# Reading a nanobody interface on PqqD

The nanobody covers a surface formed by the target's N-terminal loop, adjoining strands and one side of a helix, where hydrophobic side chains mingle with glutamates. The target is coenzyme PQQ synthesis protein D (PqqD) from Thermoactinomycetaceae, possibly a single domain of it.

Target sequence: MQFSIPEHIQLTEIEGRWVLLDCRANRFFAINKTGAEFLEQVNLCGEIELAIHHISRAYEIPFERAKNDMEQFIRNLSEKELIFGL

Starting nanobody: EVQLVESGGGLVQPGGSLRLSCVGSGRTLSSYIVGWYRQAPGQEPEFLARISLFDTTAYADSVKGRFTISRDLAKSTVYLQMDYLKPEDTAVYYCNAKLLFRSSEAWGQGTQVTVSS

Predicted starting complex, target first:
Amino acid sequence: MQFSIPEHIQLTEIEGRWVLLDCRANRFFAINKTGAEFLEQVNLCGEIELAIHHISRAYEIPFERAKNDMEQFIRNLSEKELIFGL
Amino acid sequence: EVQLVESGGGLVQPGGSLRLSCVGSGRTLSSYIVGWYRQAPGQEPEFLARISLFDTTAYADSVKGRFTISRDLAKSTVYLQMDYLKPEDTAVYYCNAKLLFRSSEAWGQGTQVTVSS
Repeated sequence: MQFSIPEHIQLTEIEGRWVLLDCRANRFFAINKTGAEFLEQVNLCGEIELAIHHISRAYEIPFERAKNDMEQFIRNLSEKELIFGL
Repeated sequence: EVQLVESGGGLVQPGGSLRLSCVGSGRTLSSYIVGWYRQAPGQEPEFLARISLFDTTAYADSVKGRFTISRDLAKSTVYLQMDYLKPEDTAVYYCNAKLLFRSSEAWGQGTQVTVSS
């Protein structure tokens, strides 16, 4: 399962915090470091399960917990129209 | 827009080392994926190394174990340490930067590396 982030949405670090910046609406949505790193891994490797494995190893979280957290994170971003899936 | 300038190229003997620098200006590099590529005359550009926003690195097989990418965000600089250089490493070396979810890339003008006796 894949998703994409529109070109008007940008991941950036502002004052030590990670945000998704909506460049068309001039809004930002704060996300935690784990979510930001997950989005990067999906972009780099192209597969959500591999990105979840990366998060599980990097943050020492059991895979099933990382999977549940990242899937909820994806749903939250989709509800805010920050990503387009499928 | 980020602007990139490479430096540190030059002439070096086989087996030698060089460190290339890619300095970013206009924007900080903290939000960019930065990569190094090279192109020899008459050849297609070749990916060498990439460093992510969270310091995850990737290398082409041709340079693994010899090249190391790193960065110093306080200096807005990404480095390519090149060890055990061979004549086939002779090329123009370019850095590029892209925002994670954008297709467009910023490129430097390149720095020449020549490995010769």

All structures and binding outcomes here are computed, and none is measured. Numbering runs sequentially along each chain, without an antibody scheme. Each trial mutates the parent, meaning the best design up to that point.

## 1. F101L

The binder's Phe101, in CDR3, rests against the target's Ile5, Leu11, Leu39 and Asn43. Is F101L positive, negative or null for affinity?

Prediction: Strongly negative, most likely, so the parent stays. The variant finds no reliable binding pose. Leucine may fill this largely hydrophobic patch less well than the ring, though that does not show that only a ring can serve.

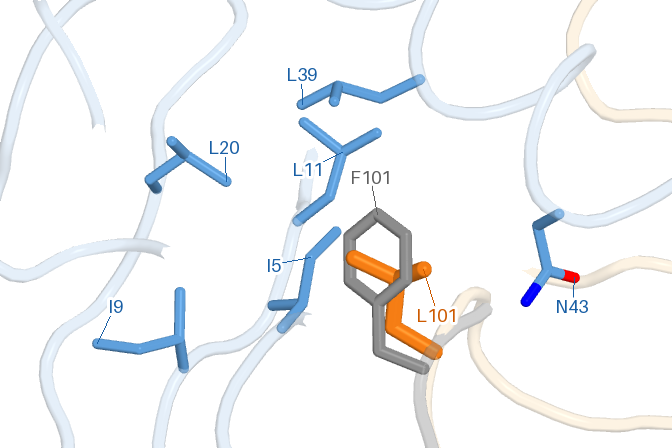
F101L near the target's Ile5, Leu11, Leu39 and Asn43, with the old side chain gray, the new one orange and target residues blue. Only one of the repeated predictions is pictured each time, with dashes for its possible hydrogen bonds; the text follows the consensus of the predictions, so the two can differ.

## 2. F54K

In CDR2, Phe54 lies against the target's Trp18, Lys33, Ala36, Glu37 and Glu40. If you tried F54K, what would you anticipate for binding?

Prediction: A steep decline, and Phe54 is kept. The model cannot place the variant with confidence. Despite the nearby glutamates, lysine probably loses too much flat packing surface, and it may repel the target's Lys33.

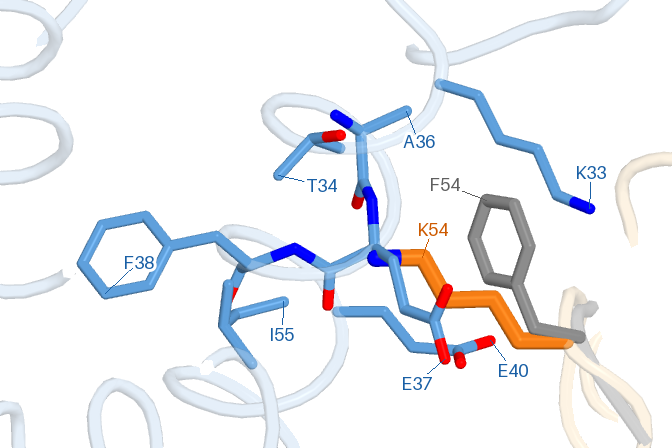
F54K laid onto the parent's pose, beside the target's Lys33, Ala36, Glu37 and Glu40.

## 3. S30T

Ser30, in CDR1, only grazes the target's Glu13 and Trp18. Is S30T likely to strengthen binding?

Prediction: No, it is probably neutral, and the parent stands. Threonine makes the same faint contact, presumably because an added methyl group gives little extra reach.

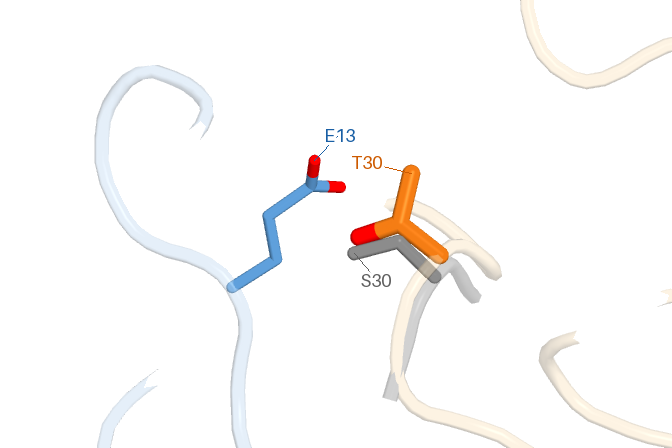
S30T beside the target's Glu13.

## 4. S30R

The same Ser30 sits at the edge of the target's Glu13 and Trp18. How would you rate S30R for affinity: positive, negative or null?

Prediction: Positive, most likely, and this variant becomes the parent. Arg30 packs against both residues and forms a salt bridge with Glu13. Its length and positive charge appear to turn a marginal position into a useful one.

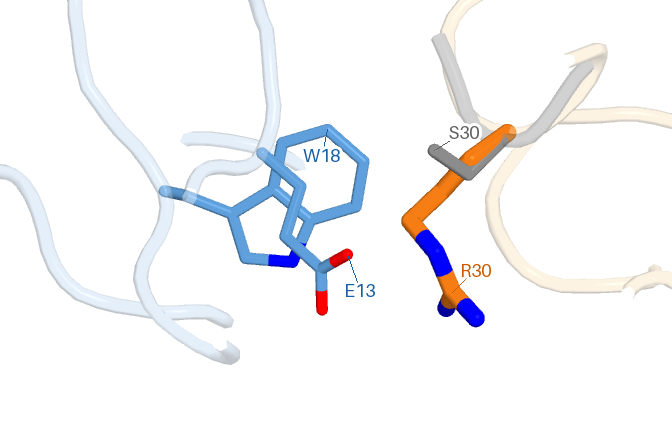
S30R with the target's Glu13 and Trp18.

## 5. R102Q

Arg102, in CDR3, hydrogen-bonds to the backbone of the target's Glu7 and Ile9, and also packs and forms a salt bridge with Glu7. What would you expect from R102Q?

Prediction: Essentially no change in binding, so Arg102 remains. Glutamine retains only the hydrogen bond to the Glu7 backbone. This suggests that the charge is dispensable if a polar side chain still engages the loop.

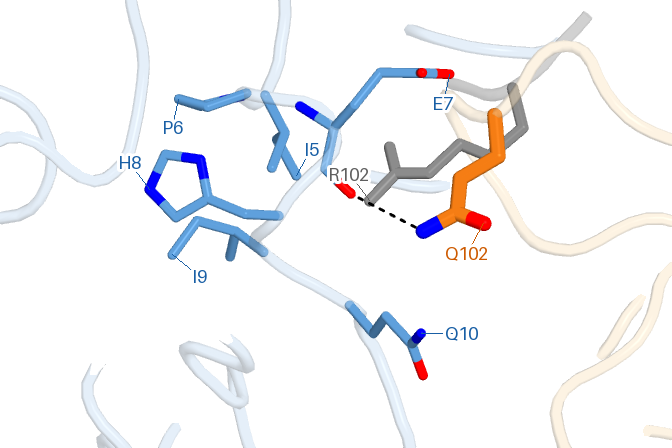
R102Q along the target's loop and strand, from Ile5 to Gln10.

## 6. F101N

In the current parent, Phe101 contacts the target's Ser4, Ile5, Leu39 and Asn43. Is F101N likely to tighten binding?

Prediction: No, it is probably neutral, and Phe101 stays. Asn101 packs against Ile5 and Glu7 and hydrogen-bonds to the backbone of Glu7 and Ile9. The binder's Leu100 picks up Ile5, while its Arg102 loses packing and a backbone hydrogen bond at Glu7. The new polar contacts may offset the missing ring, an option leucine's side chain lacks, although leucine was tried in an earlier parent.

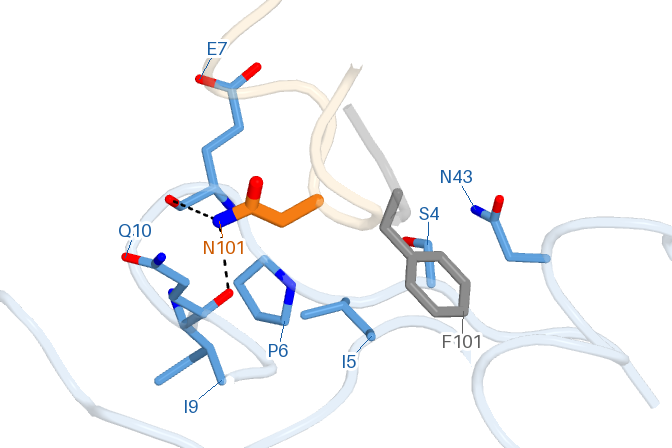
F101N among the target's Ser4, Ile5, Glu7, Ile9 and Asn43.

## 7. I33R

The binder's Ile33, in CDR1, leans on the target's Leu44. Would you call I33R positive, negative or null for affinity?

Prediction: Very negative, most likely, and the mutation is dropped. Arg33 still touches Leu44 and adds a hydrogen bond to Asn43, but the binder's Arg50 loses its Leu44 contact. Crowding a second arginine beside this hydrophobic residue may cost more than the hydrogen bond returns.

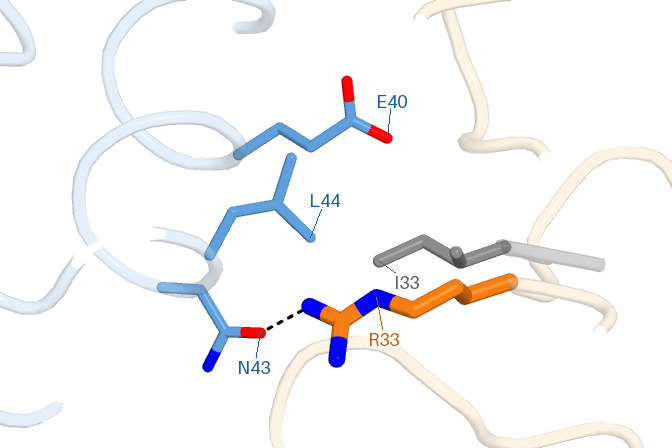
I33R near the target's Glu40, Asn43 and Leu44.

## 8. L100R

Leu100, in CDR3, nestles against the target's Glu40 and Asn43. If you tried L100R, how would you expect binding to respond?

Prediction: A large decline, leaving the parent unchanged. No convincing pose emerges. Glu40 might seem an inviting partner for arginine, but the space probably suits a compact, nonpolar side chain better.

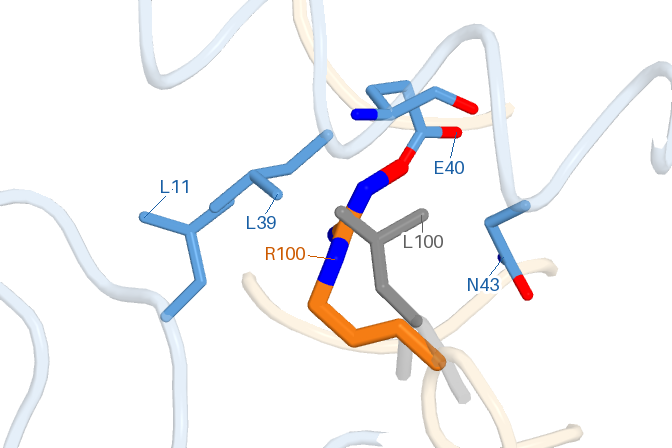
L100R with the target's Leu11, Leu39, Glu40 and Asn43.

## 9. S52G

Ser52, in CDR2, touches the target's Glu40 and hydrogen-bonds to it. Is S52G likely to strengthen binding?

Prediction: Yes, likely, and Gly52 is carried forward. Glycine gives up the hydrogen bond and hardly meets Glu40, so the contacts do not explain the gain. Extra room or backbone freedom may help the neighboring Leu53 and Phe54 settle.

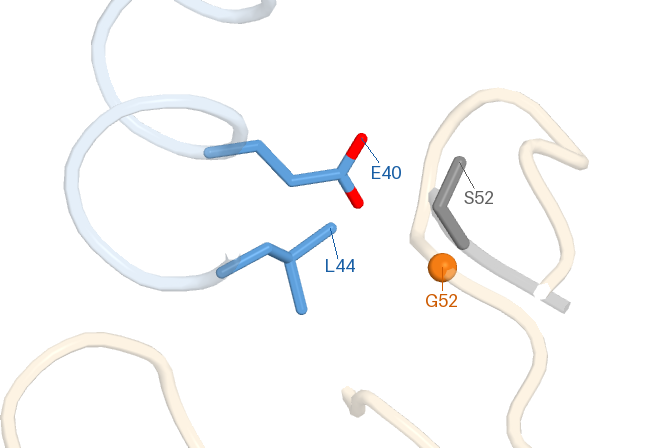
S52G near the target's Glu40 and Leu44.

## 10. L100Y

Leu100 still sits against the target's Glu40 and Asn43. Is L100Y positive, negative or null for affinity?

Prediction: Strongly negative, most likely, so leucine stays. The complex no longer takes a dependable pose. Tyrosine and arginine differ in charge, but both are larger than leucine and have polar tips, which points to a tight site with little use for either feature.

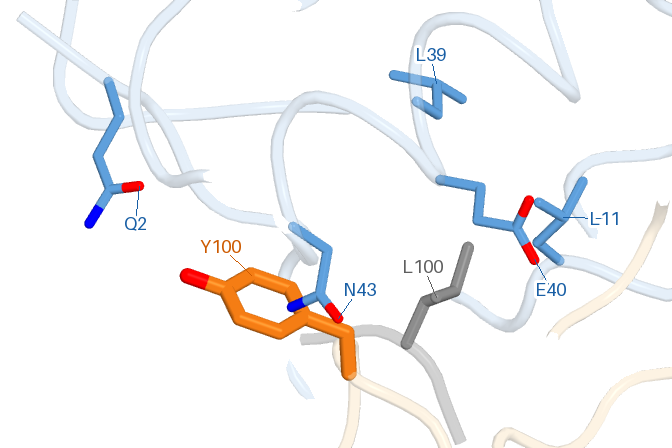
L100Y laid onto the parent's pose, near the target's Leu11, Leu39, Glu40 and Asn43.

## 11. A58G

Ala58, in CDR2, makes no lasting contact with the target. What outcome would you anticipate from A58G?

Prediction: Essentially no change in binding, and the parent is retained. Glycine also stays clear of the target, so removing the methyl group presumably matters little to the interface.

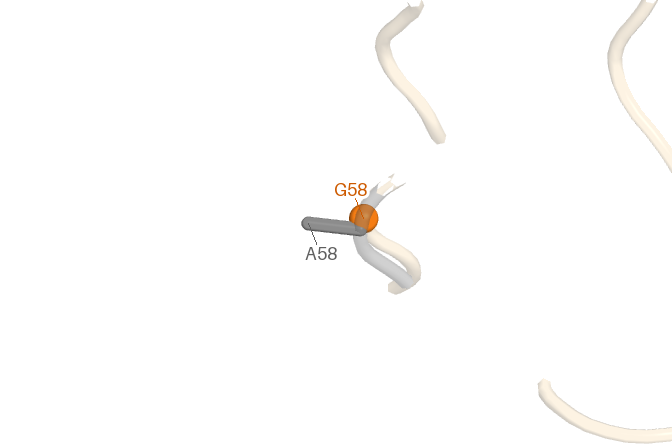
A58G, with no target residue close enough to be drawn.

## 12. S31T

Ser31, in CDR1, contacts the target's Thr12 and forms a hydrogen bond with it. Is S31T likely to improve affinity?

Prediction: Yes, likely, and this variant is the new parent. Thr31 keeps the packing against Thr12 without the hydrogen bond. The contacts alone do not account for the improvement, though the branched side chain may fit the strand more snugly or steady CDR1.

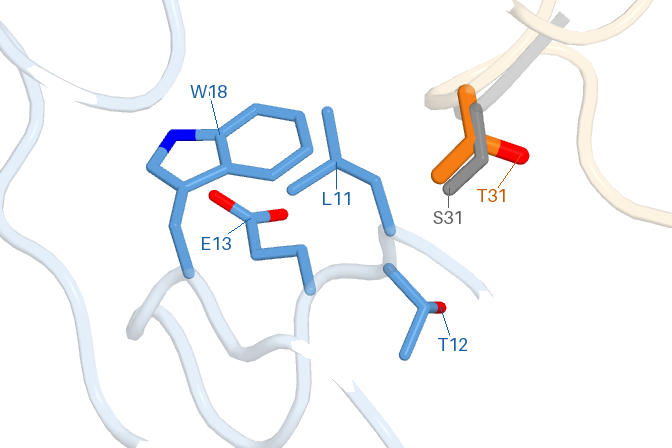
S31T beside the target's Leu11, Thr12, Glu13 and Trp18.

## 13. L53I

Leu53, in CDR2, packs against the target's Trp18 and Glu40, and its backbone hydrogen-bonds to Glu40. How would you rate L53I for affinity?

Prediction: Null, most likely, so Leu53 is kept. Isoleucine preserves these contacts, although the binder's Arg30 stops packing against Glu13. The site seems to accept either shape of aliphatic side chain.

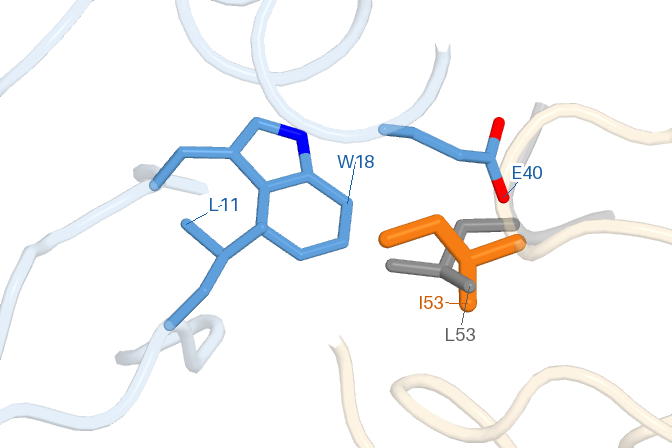
L53I with the target's Leu11, Trp18 and Glu40.

## 14. R50V

Arg50, in CDR2, lies against the target's Leu44. If you tried R50V, what would you anticipate for binding?

Prediction: A sharp decline, and the parent holds. Val50 has no stable contact with the target. Although valine is hydrophobic, it is probably too short to reach Leu44. Arg50 also loses this contact in I33R, which hints that covering Leu44 matters.

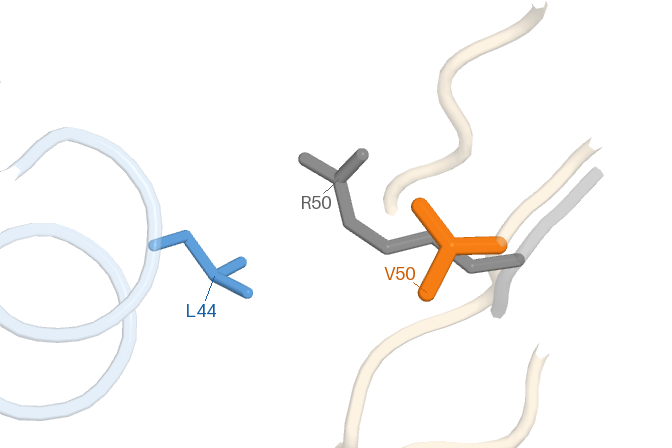
R50V and the target's Leu44.

## 15. R102F

Arg102 packs against the target's Glu7 and hydrogen-bonds to the backbone of Glu7 and Ile9. Is R102F likely to strengthen binding?

Prediction: No, it probably weakens it greatly, and Arg102 stays. The variant cannot be placed confidently on the target. Unlike arginine and glutamine, phenylalanine has no side-chain hydrogen-bond donor, which is plausibly what this stretch of backbone calls for.

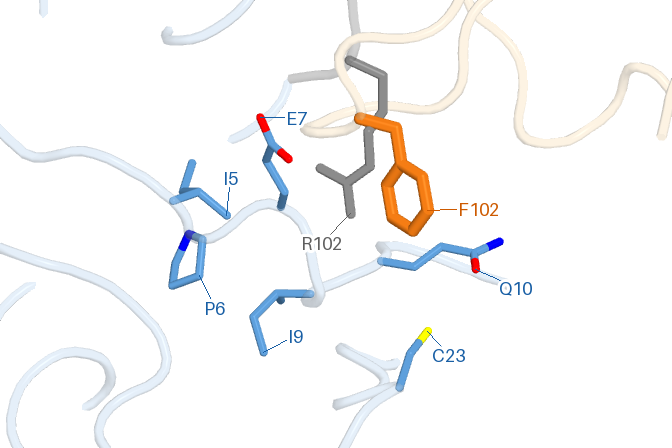
R102F near the target's Pro6, Glu7, Ile9 and Gln10.

## 16. R30V

Arg30 rests on the target's Glu13 and Trp18 and forms a salt bridge with Glu13. Is R30V positive, negative or null for affinity?

Prediction: Strongly negative, most likely, so Arg30 is retained. Valine packs against both residues but cannot make the salt bridge, and the binder's Phe101 loses contact with the target's Ser4 and Val42. Since serine and threonine also trail arginine, the charge pair probably supplies the advantage and may help hold the whole pose.

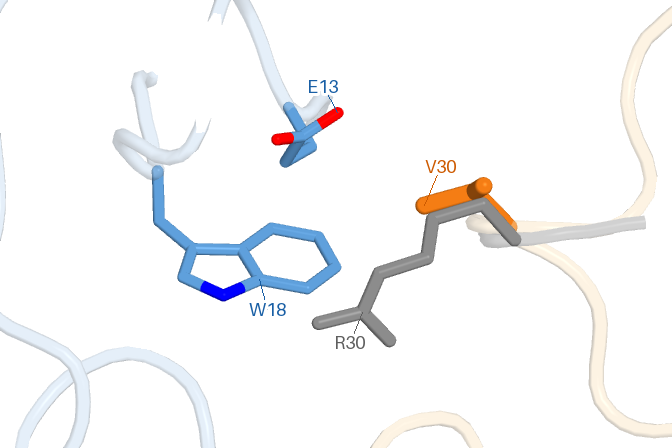
R30V with the target's Glu13 and Trp18.

## Which design comes out ahead?

The best design carries S30R, S31T and S52G. It is predicted to bind far better than the starting nanobody, with moderate confidence in the modelled interface.

Final nanobody: EVQLVESGGGLVQPGGSLRLSCVGSGRTLRTYIVGWYRQAPGQEPEFLARIGLFDTTAYADSVKGRFTISRDLAKSTVYLQMDYLKPEDTAVYYCNAKLLFRSSEAWGQGTQVTVSS

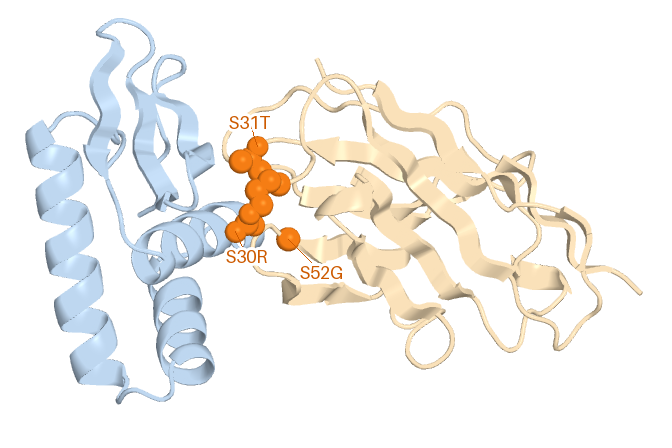
The final complex, with the target pale blue, the binder pale orange and the side chains that differ from the start as orange spheres.

## What does this target want from a binder?

Along the target's helix, the predictions favor close packing. The binder's Phe54 spreads its ring from Trp18 to Glu40, with leucine or isoleucine beside it at position 53. Leu100 fits against Glu40 and Asn43, while Ile33 and the long Arg50 cover Leu44. Glycine is preferred to serine at position 52.

At the target's strands, they favor arginine at binder position 30, paired with Glu13, and threonine at 31 against Thr12. At the N-terminal loop, position 102 appears to need a hydrogen-bond donor such as arginine or glutamine. Phe101 bridges that loop and the helix, and asparagine does about as well through different contacts.

The predictions argue against adding positive charge just because a glutamate is near, as with Lys54 or Arg100. They also disfavor Arg33, a bulky Tyr100, Leu101, and nonpolar replacements for the binder's arginines, namely Val30, Val50 and Phe102.